Researcher: A glutamate sits beside a cysteine on a helix near the N-terminus of our target, a type II toxin-antitoxin system RelE/ParE family toxin from Methanoregula sp. The binder is an antibody Fv, with heavy (HC) and light (LC) chains each numbered sequentially.

Target: MDIVGFKTPELQAICESEREANRKLGAPCAKKLRTRLSEIQAAPFATNLPAGNPHELKRERAGEYSLSLVGLVRLTFVPANSPVPTKDGRIDWSKVNKVTIEYIGNYHDY

Starting design: VH: EVQLVESGGGLVQPGGSLRLSCAASGLTLSDNSMRWVRQAPGKGLEWVSLIDEDGKTEYADSVKGRFIISRHNSKNILYLQMNSLRAEDTAVYFCARVFMLHILDVWGQGTAVTVSA VL: DIQLTQSPSFLSASVGDRVTITCRASQGIGYRLAWYQQKPGRAPKLLIYAASILKSGVPSRFSGSGSGTVFTLTISSLQPEDFATYYCQQYYSDPWTFGQGTKLEIK

Backbone model:
């Protein structure tokens, strides 16, 4: 899939820089982030992601797709296809091949 | 800080051999996909060889069978063994790291190779 | 291999000018195009990736656009430090090939 944007300049810096990723996330989580970003770029569609318990989020994070990093830390992305693929009024993740990186953190503390 | 420093360039006769080294600091070579890229005098950049995290290698057609990329993990050094050198191999050779998002984010300053009778 | 062809190969311009450099790919590469700046005797510096994402710390006068087979690098107001050679590079498939370069010189 093509990563075509980032939600914030801070997320962009974390994803571009090993130093910034290590500083913000710690070395084990930064290494996992590198792996997840490589897997996103290699997969044809979101449903082809090979690891990290890939799944769509619900409720207040509906429209995001989640991948595990370390512990409770997650990487999420949203579709960037124009228009966003849908089936039965829901995002059709089997057709999503362009993404924006949305969030890195622990959303379970809600 | 991440740094790459190339060495081992020099003047060599056609048919000769050289081994280039790329010493890495602030990164672990076995965790990274690495590239050799060359630039002939007054010319553009040309891809030469790669080694990925798993140790898989690929080569440009122009160097296939003559050049061997390798790494020494405990020394954290990337190598390019260049055999059967030709005049068209004359270039500055850069090593570079592929990092997040499949970009070449770290480059060395290059080492010059001249192949001349 | 995917061929990248830049135009023009050579450009002469003045400080303050707007310049545009084009990169054409021999097949569709989606958004997987990067732009590099190189000054004499130095390693290339990454400016833009994913066709249009400006690398952190690169001045906002640089911009990129395009998808598929045609891509552009634009400098909106040239500064003295922008006189260099510019390369496009595809990372759609191995081998990751480069364009032949565009040399930007002071007029």
């Amino acid at each position: 899939m093509d990563i075509v944007g980032f939600k914030t300049p801070e997320l962009q810096a974390i994803c571009e820089s090993e130093r910034e990723a290590n500083r913000k996330l710690g070395a084990p989580c930064a290494k996992k982030l590198r792996t997840r970003l490589s897997e996103i770029q290699a997969a044809p569609f979101a449903t082809n992601l090979p690891a990290g318990n890939p799944h769509e989020l619900k409720r207040e994070r509906a429209g995001e797709y989640s991948l595990s990093l370390v512990g409770l830390v997650r990487l999420t992305f949203v579709p960037a296809n124009s228009p966003v693929p849908t089936k039965d009024g829901r995002i059709d993740w089997s057709k999503v091949n362009k993404v924006t990186i949305e969030y890195i953190g622990n959303y379970h503390d809600y | 800080e991440v740094q790459l420093v190339e060495s081992g360039g020099g003047l060599v006769q056609p048919g000769g051999s050289l081994r280039l080294s790329c010493a890495a600091s602030g990164l672990t070579l076995s965790d990274n996909s690495m590239r050799w890229v060359r630039q002939a005098p007054g010319k553009g950049l040309e891809w030469v060889s790669l080694i990925d995290e798993d140790g898989k290698t690929e080569y440009a057609d122009s160097v296939k069978g003559r050049f061997i990329i390798s790494r020494h993990n405990s020394k954290n050094i990337l190598y390019l063994q260049m055999n059967s050198l030709r005049a068209e191999d004359t270039a500055v050779y850069f090593c570079a790291r592929v990092f997040m998002l499949h970009i070449l984010d770290v480059w060395g300053q290059g080492t010059a190779v001249t192949v001349s009778a | 291999d995917i061929q990248l062809t830049q135009s023009p190969s050579f450009l002469s311009a003045s400080v303050g000018d707007r310049v545009t450099i084009t990169c054409r790919a021999s097949q569709g590469i989606g958004y997987r195009l990067a732009w590099y700046q190189q000054k004499p005797g130095r390693a290339p510096k990454l400016l833009i990736y994913a066709a249009s994402i400006l690398k952190s710390g690169v001045p906002s006068r640089f911009s990129g656009s395009g998808s598929g087979t045609v891509f552009t690098l634009t400098i909106s107001s040239l500064q003295p430090e922008d006189f260099a050679t510019y390369y496009c590079q595809q990372y759609y498939s191995d081998p990751w090939t480069f364009g032949q370069g565009t040399k930007l010189e002071i007029k």

Modeller: All the structures and binding effects I describe come from a prediction model, and none from the laboratory. Each round is compared with the template, the best design so far.

Researcher: The first substitution is LC Tyr31→Leu, in CDR-L1. What does the tyrosine touch?

Modeller: The starting design has no reliable placement on the target, so I can't assign it contacts. Predicted affinity increases with leucine, and this becomes the template. LC Leu31 rests against target Lys98. A compact aliphatic group may suit the lysine's hydrocarbon stem better than a large ring does.

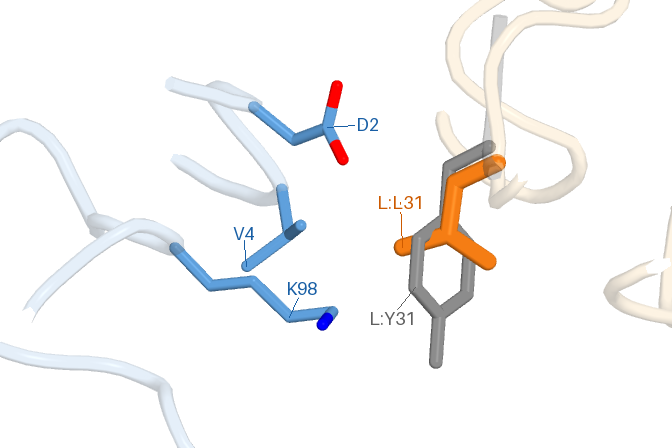
LC Tyr31→Leu near target Asp2, Val4 and Lys98, with the old side chain gray, the new one orange and target residues blue. Dashes in these pictures mark polar contacts in a single prediction; the text follows the consensus of the predictions, so the two can differ.

Researcher: What about HC Met100→Phe, in CDR-H3?

Modeller: The methionine lies against target Ile3 and Gln41, and its backbone hydrogen-bonds to Gln41. Predicted affinity is essentially unchanged, so methionine stays. The ring contacts target Cys15 and Leu37 instead, apparently trading one set of contacts for another of similar value.

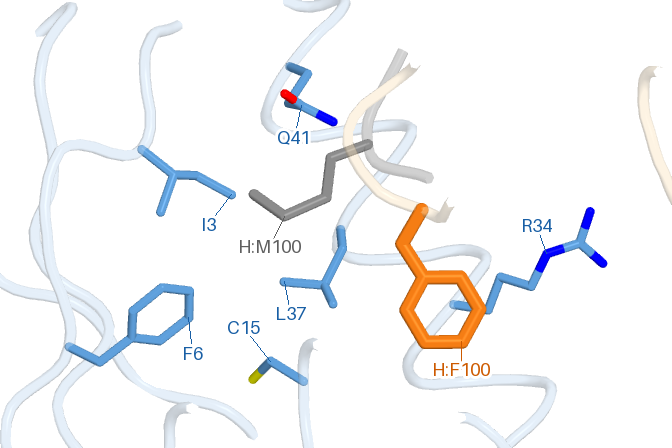
HC Met100→Phe among target Ile3, Phe6, Cys15, Arg34, Leu37 and Gln41.

Researcher: And LC Leu54→Phe, in CDR-L2?

Modeller: The leucine hydrogen-bonds to target Gln12 through its backbone. The variant underperforms badly in silico and has no dependable binding pose. Any residue here could offer that backbone, so perhaps the bulky ring disturbs the loop presenting it.

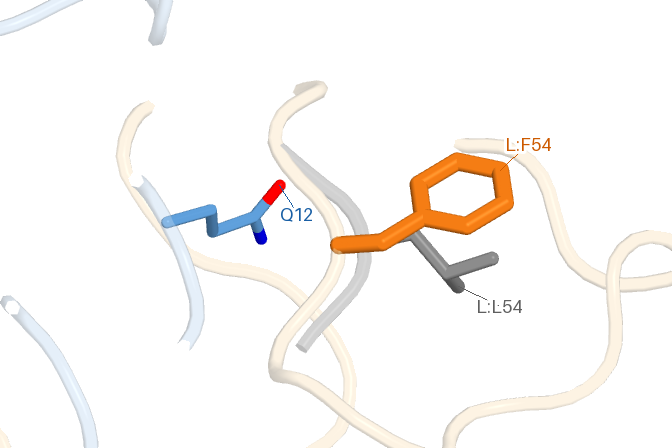
LC Leu54→Phe near target Gln12, with the variant laid onto the earlier design's pose.

Researcher: Next is LC Tyr49→Lys, in the framework.

Modeller: That tyrosine both leans on target Glu16 and hydrogen-bonds to it. The result is a large predicted loss, with no settled docking. Lysine complements the glutamate's charge, but a flexible chain probably cannot replace a rigid ring that supplies a flat surface and a positioned hydroxyl.

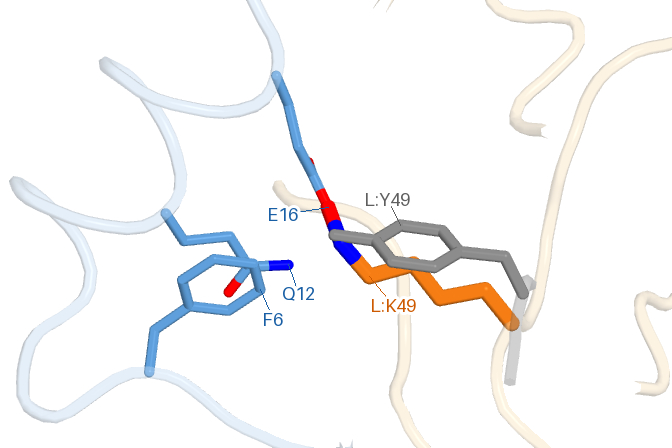
LC Tyr49→Lys beside target Phe6, Gln12 and Glu16.

Researcher: How does LC Leu31→Phe/Ile53→Ser fare?

Modeller: In the template, LC Leu31 touches target Lys98, while LC Ile53, in CDR-L2, covers target Val4 and Phe6. The predicted effect is strongly negative, and the pose becomes uncertain. Restoring a ring at 31 could hurt, as could removing hydrophobic cover at 53, but the pair doesn't separate them.

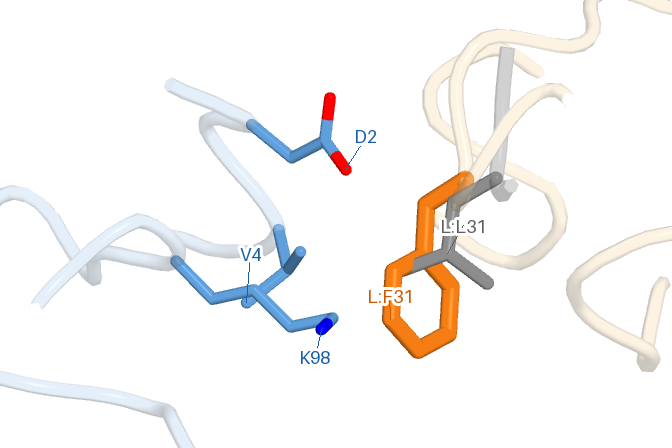
LC Leu31→Phe, one of the two substitutions, near target Asp2, Val4 and Lys98.

Researcher: What happens with LC Lys55→Tyr?

Modeller: This CDR-L2 lysine lies along target Glu16 and forms a salt bridge with it. Predicted affinity decreases sharply, and no convincing complex emerges. Tyrosine removes the charge pairing and adds bulk, either of which may be responsible.

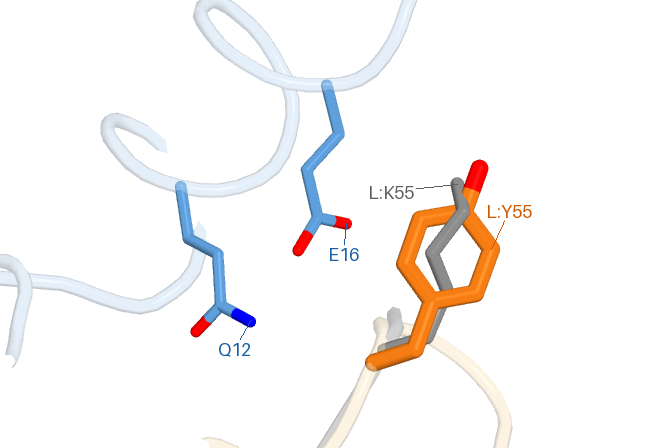
LC Lys55→Tyr near target Gln12 and Glu16.

Researcher: Now a substitution in each chain, HC Asp105→His/LC Leu54→Asn.

Modeller: HC Asp105, in CDR-H3, only grazes target Glu16, and LC Leu54 has its backbone bond to target Gln12. The pair outperforms the template by a wide margin in silico and replaces it. HC His105 hydrogen-bonds to the Glu16 backbone, and LC Asn54 keeps the Gln12 bond. HC Phe99 gains contact with target Ser17, Glu18 and Arg34, while HC Met100 loses its Ile3 contact and Gln41 bond. Removing a negative charge near Glu16 is a plausible benefit, though neither substitution can be credited alone.

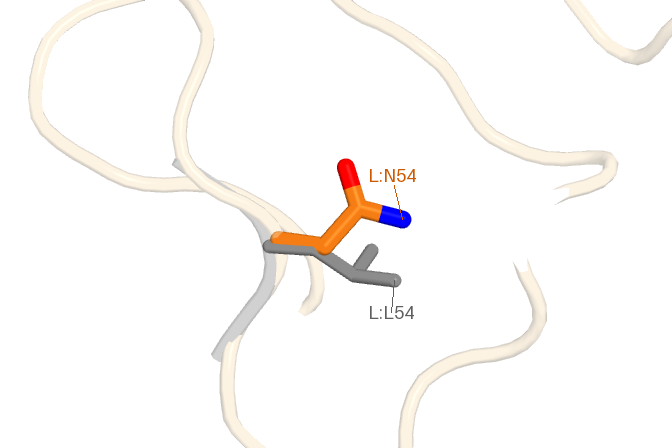
LC Leu54→Asn, with no target residue close enough to be drawn.

Researcher: What does LC Tyr49→Lys do on this template?

Modeller: Here the tyrosine touches target Phe6 as well as Glu16, and still hydrogen-bonds to the glutamate. Again there is a large predicted loss and no trustworthy pose. The changes elsewhere evidently don't make the ring dispensable.

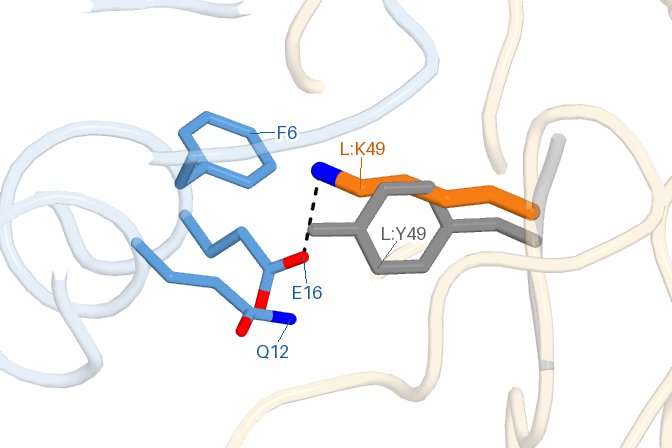
LC Tyr49→Lys in the updated template, with target Phe6, Gln12 and Glu16.

Researcher: And LC Ile53→Val?

Modeller: The isoleucine spans target Val4 and Phe6. The predicted effect is neutral, and the template stands. Valine reaches only Val4. LC Tyr49 and HC Leu101 also lose contact with Phe6, and HC His105 loses its Glu16 bond. The contacts don't explain why this costs so little.

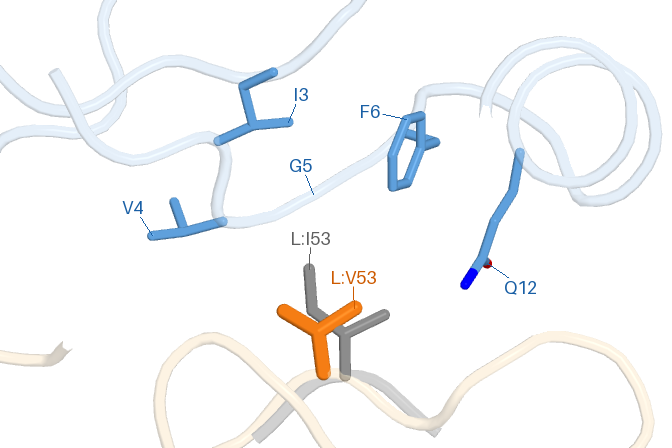
LC Ile53→Val beside target Ile3, Val4, Gly5, Phe6 and Gln12.

Researcher: What about HC Phe99→Gly, in CDR-H3?

Modeller: The ring contacts target Glu16, Ser17, Glu18 and Arg34. Removing it brings a large predicted gain, and the variant becomes the template. Glycine makes no lasting contact, but HC Met100 now meets target Ser17 and Glu18, and HC Glu1 meets target Arg19. The ring may have been a poor match for that polar surface, or glycine may let the loop settle better. A residue can touch plenty of the target and still be a liability.

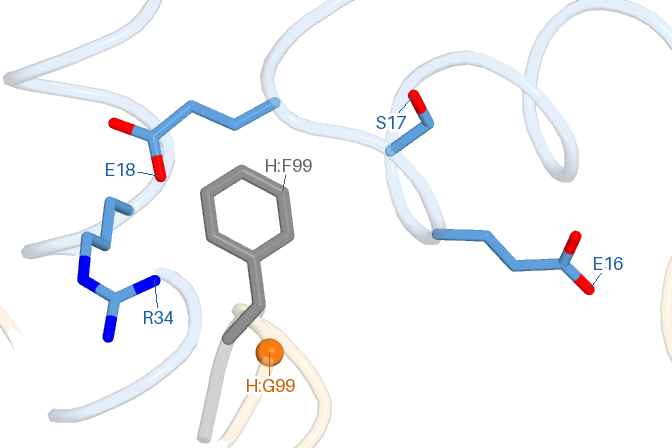
HC Phe99→Gly near target Glu16, Ser17, Glu18 and Arg34.

Researcher: How about LC Tyr49→Arg?

Modeller: The tyrosine now hydrogen-bonds to target Gln12 and Glu16 while lying against Phe6 and Glu16. Predicted affinity decreases steeply, and the binder has no clear placement. As with lysine, positive charge seems no replacement for an aromatic ring here.

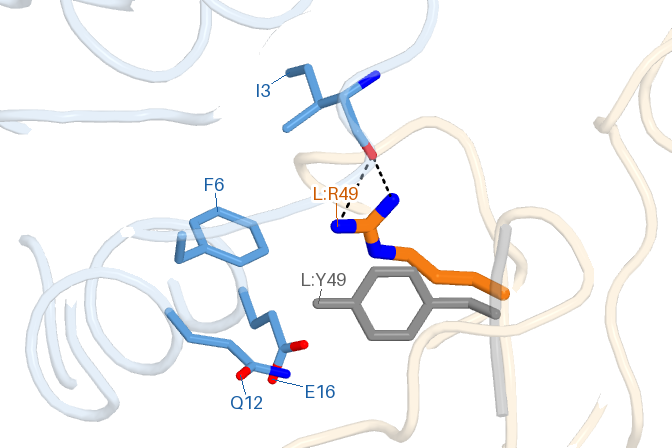
LC Tyr49→Arg among target Ile3, Phe6, Gln12 and Glu16.

Researcher: And LC Arg32→Ser, in CDR-L1?

Modeller: The arginine forms a salt bridge with target Asp2 and hydrogen-bonds to the backbone of target Met1 and Gln41. The serine variant underperforms in silico. It makes no steady contact at that position, and CDR-H3 contacts shift, with HC Met100 leaving target Leu37 for Glu16 and Leu33. Serine probably lacks both the reach and the charge to hold the target's N-terminus.

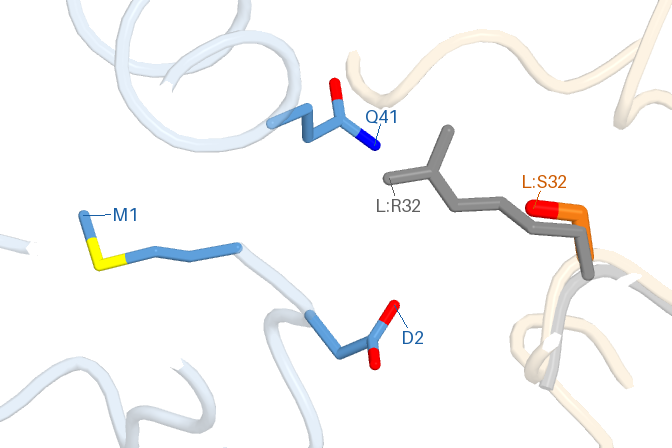
LC Arg32→Ser near target Met1, Asp2 and Gln41.

Researcher: What does HC Leu101→Ser do?

Modeller: This CDR-H3 leucine nestles against target Phe6, Cys15 and Glu16. The predicted effect is strongly negative. Serine merely brushes target Leu37, Ser38 and Gln41, and HC Glu1 loses a salt bridge to target Arg19. A small polar group likely leaves the hydrophobic surface of Phe6 and Cys15 poorly filled.

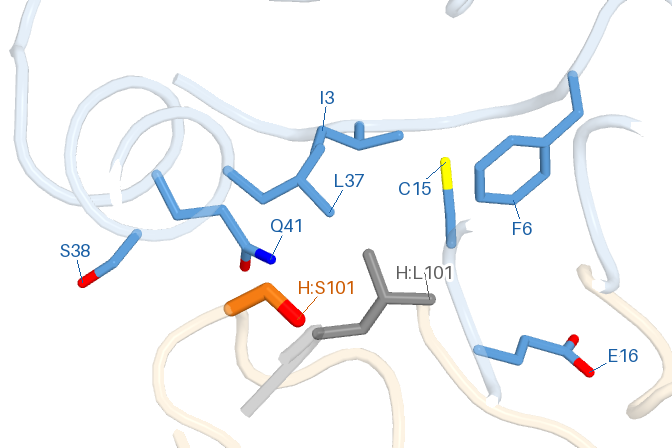
HC Leu101→Ser among target Ile3, Phe6, Cys15, Glu16, Leu37, Ser38 and Gln41.

Researcher: Next is LC Ile53→Phe.

Modeller: The isoleucine still sits on target Val4 and Phe6. This is a large predicted loss, although phenylalanine keeps both contacts and adds target Gly5 and Gln12. Since the smaller valine is tolerated, I suspect the ring crowds the site.

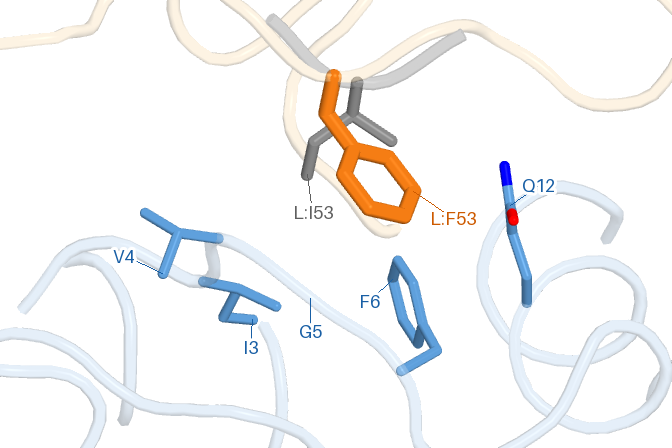
LC Ile53→Phe beside target Ile3, Val4, Gly5, Phe6 and Gln12.

Researcher: And HC Leu29→Ser, in CDR-H1?

Modeller: The leucine has no consistent contact with the target. Predicted affinity increases, and serine joins the template. It touches target Arg34, while neighbouring HC Thr28 gains a hydrogen bond to target Glu18. HC Glu1 gives up target Arg19 and hydrogen-bonds to Ser17. The smaller residue may let CDR-H1 rearrange against this polar face.

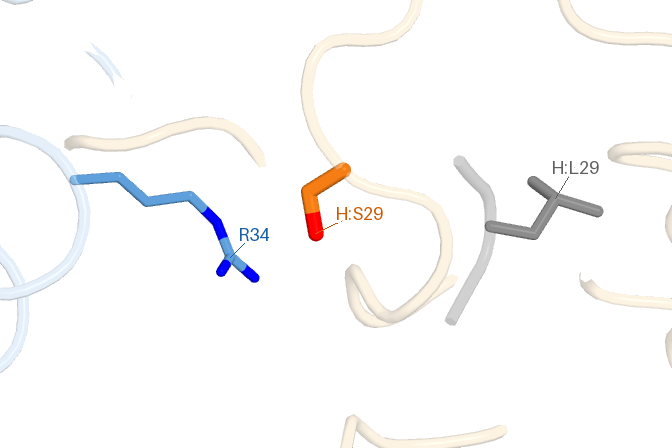
HC Leu29→Ser near target Arg34, with the old binder laid onto the new pose.

Researcher: What about LC Tyr49→Trp?

Modeller: The tyrosine retains its contacts with target Phe6 and Glu16 and its bonds to Gln12 and Glu16. Tryptophan underperforms in silico, though less severely than lysine or arginine against their templates. It keeps the Phe6 contact and Glu16 bond, but loses the Gln12 bond and the packing against Glu16. LC Ile53 also slips off Phe6. An aromatic ring seems to preserve the pose, with tyrosine's size and hydroxyl fitting best.

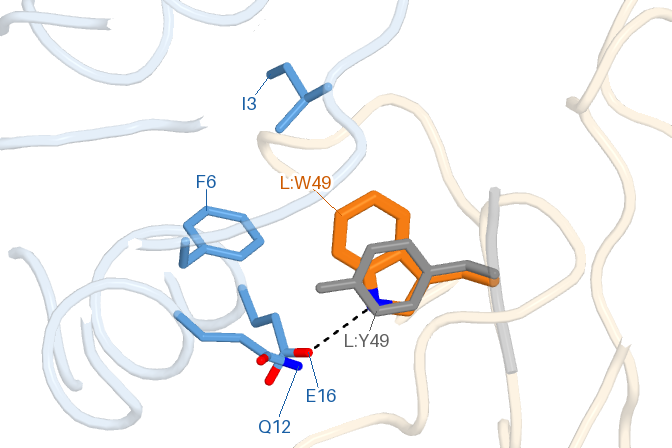
LC Tyr49→Trp among target Ile3, Phe6, Gln12 and Glu16.

Researcher: And LC Ile53→Leu?

Modeller: Isoleucine covers target Val4 and Phe6, as before. Predicted affinity hardly moves, so isoleucine stays. Leucine touches Val4 and Gly5, and LC Tyr49 loses its Phe6 contact. The position appears to accept several aliphatic shapes.

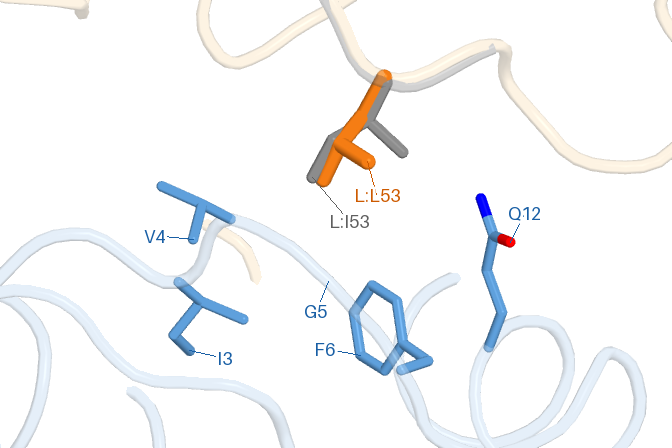
LC Ile53→Leu beside target Ile3, Val4, Gly5, Phe6 and Gln12.

Researcher: Which design is best overall?

Modeller: The one carrying HC Leu29→Ser/Phe99→Gly/Asp105→His and LC Tyr31→Leu/Leu54→Asn. It far outperforms the starting design in silico, and its interface is predicted with confidence.

Final design: VH: EVQLVESGGGLVQPGGSLRLSCAASGLTSSDNSMRWVRQAPGKGLEWVSLIDEDGKTEYADSVKGRFIISRHNSKNILYLQMNSLRAEDTAVYFCARVGMLHILHVWGQGTAVTVSA VL: DIQLTQSPSFLSASVGDRVTITCRASQGIGLRLAWYQQKPGRAPKLLIYAASINKSGVPSRFSGSGSGTVFTLTISSLQPEDFATYYCQQYYSDPWTFGQGTKLEIK

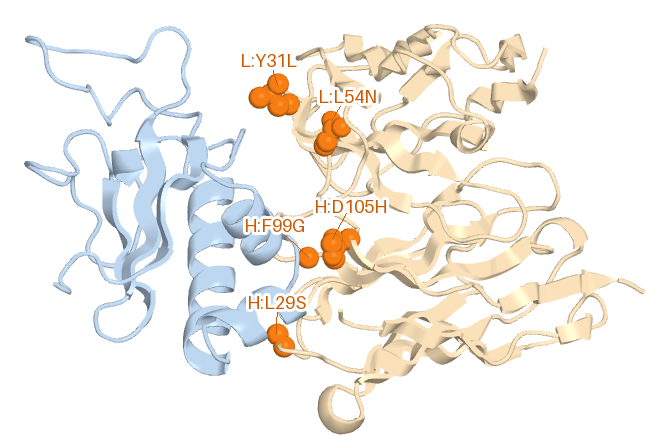
The whole final complex, with the target pale blue, the binder pale orange and side chains that differ from the start as orange spheres.

Researcher: So what does this target want from a binder?

Modeller: The predictions favor surrounding target Glu16 with hydrogen-bonding partners, here LC Tyr49, LC Ser56 and HC His105. LC 49 prefers tyrosine, which also reaches target Phe6 and Gln12. The adjoining hydrophobic patch favors aliphatic side chains: leucine at HC 101 against Phe6 and Cys15, and isoleucine, valine or leucine at LC 53 against Val4. HC 100 accepts methionine or, on an early template, phenylalanine.

At the target's N-terminus, the predictions favor arginine at LC 32 for Asp2, with leucine at LC 31 against Asp2 and Lys98. On the polar face, HC Arg97 pairs with target Glu18 and HC Asp31 with target Arg34, though neither is varied here. Small residues are preferred nearby, glycine at HC 99 and serine at HC 29.

They argue against phenylalanine at LC 53, LC 54 or HC 99, tyrosine replacing LC Lys55, lysine or arginine replacing LC Tyr49, and serine replacing HC Leu101 or LC Arg32.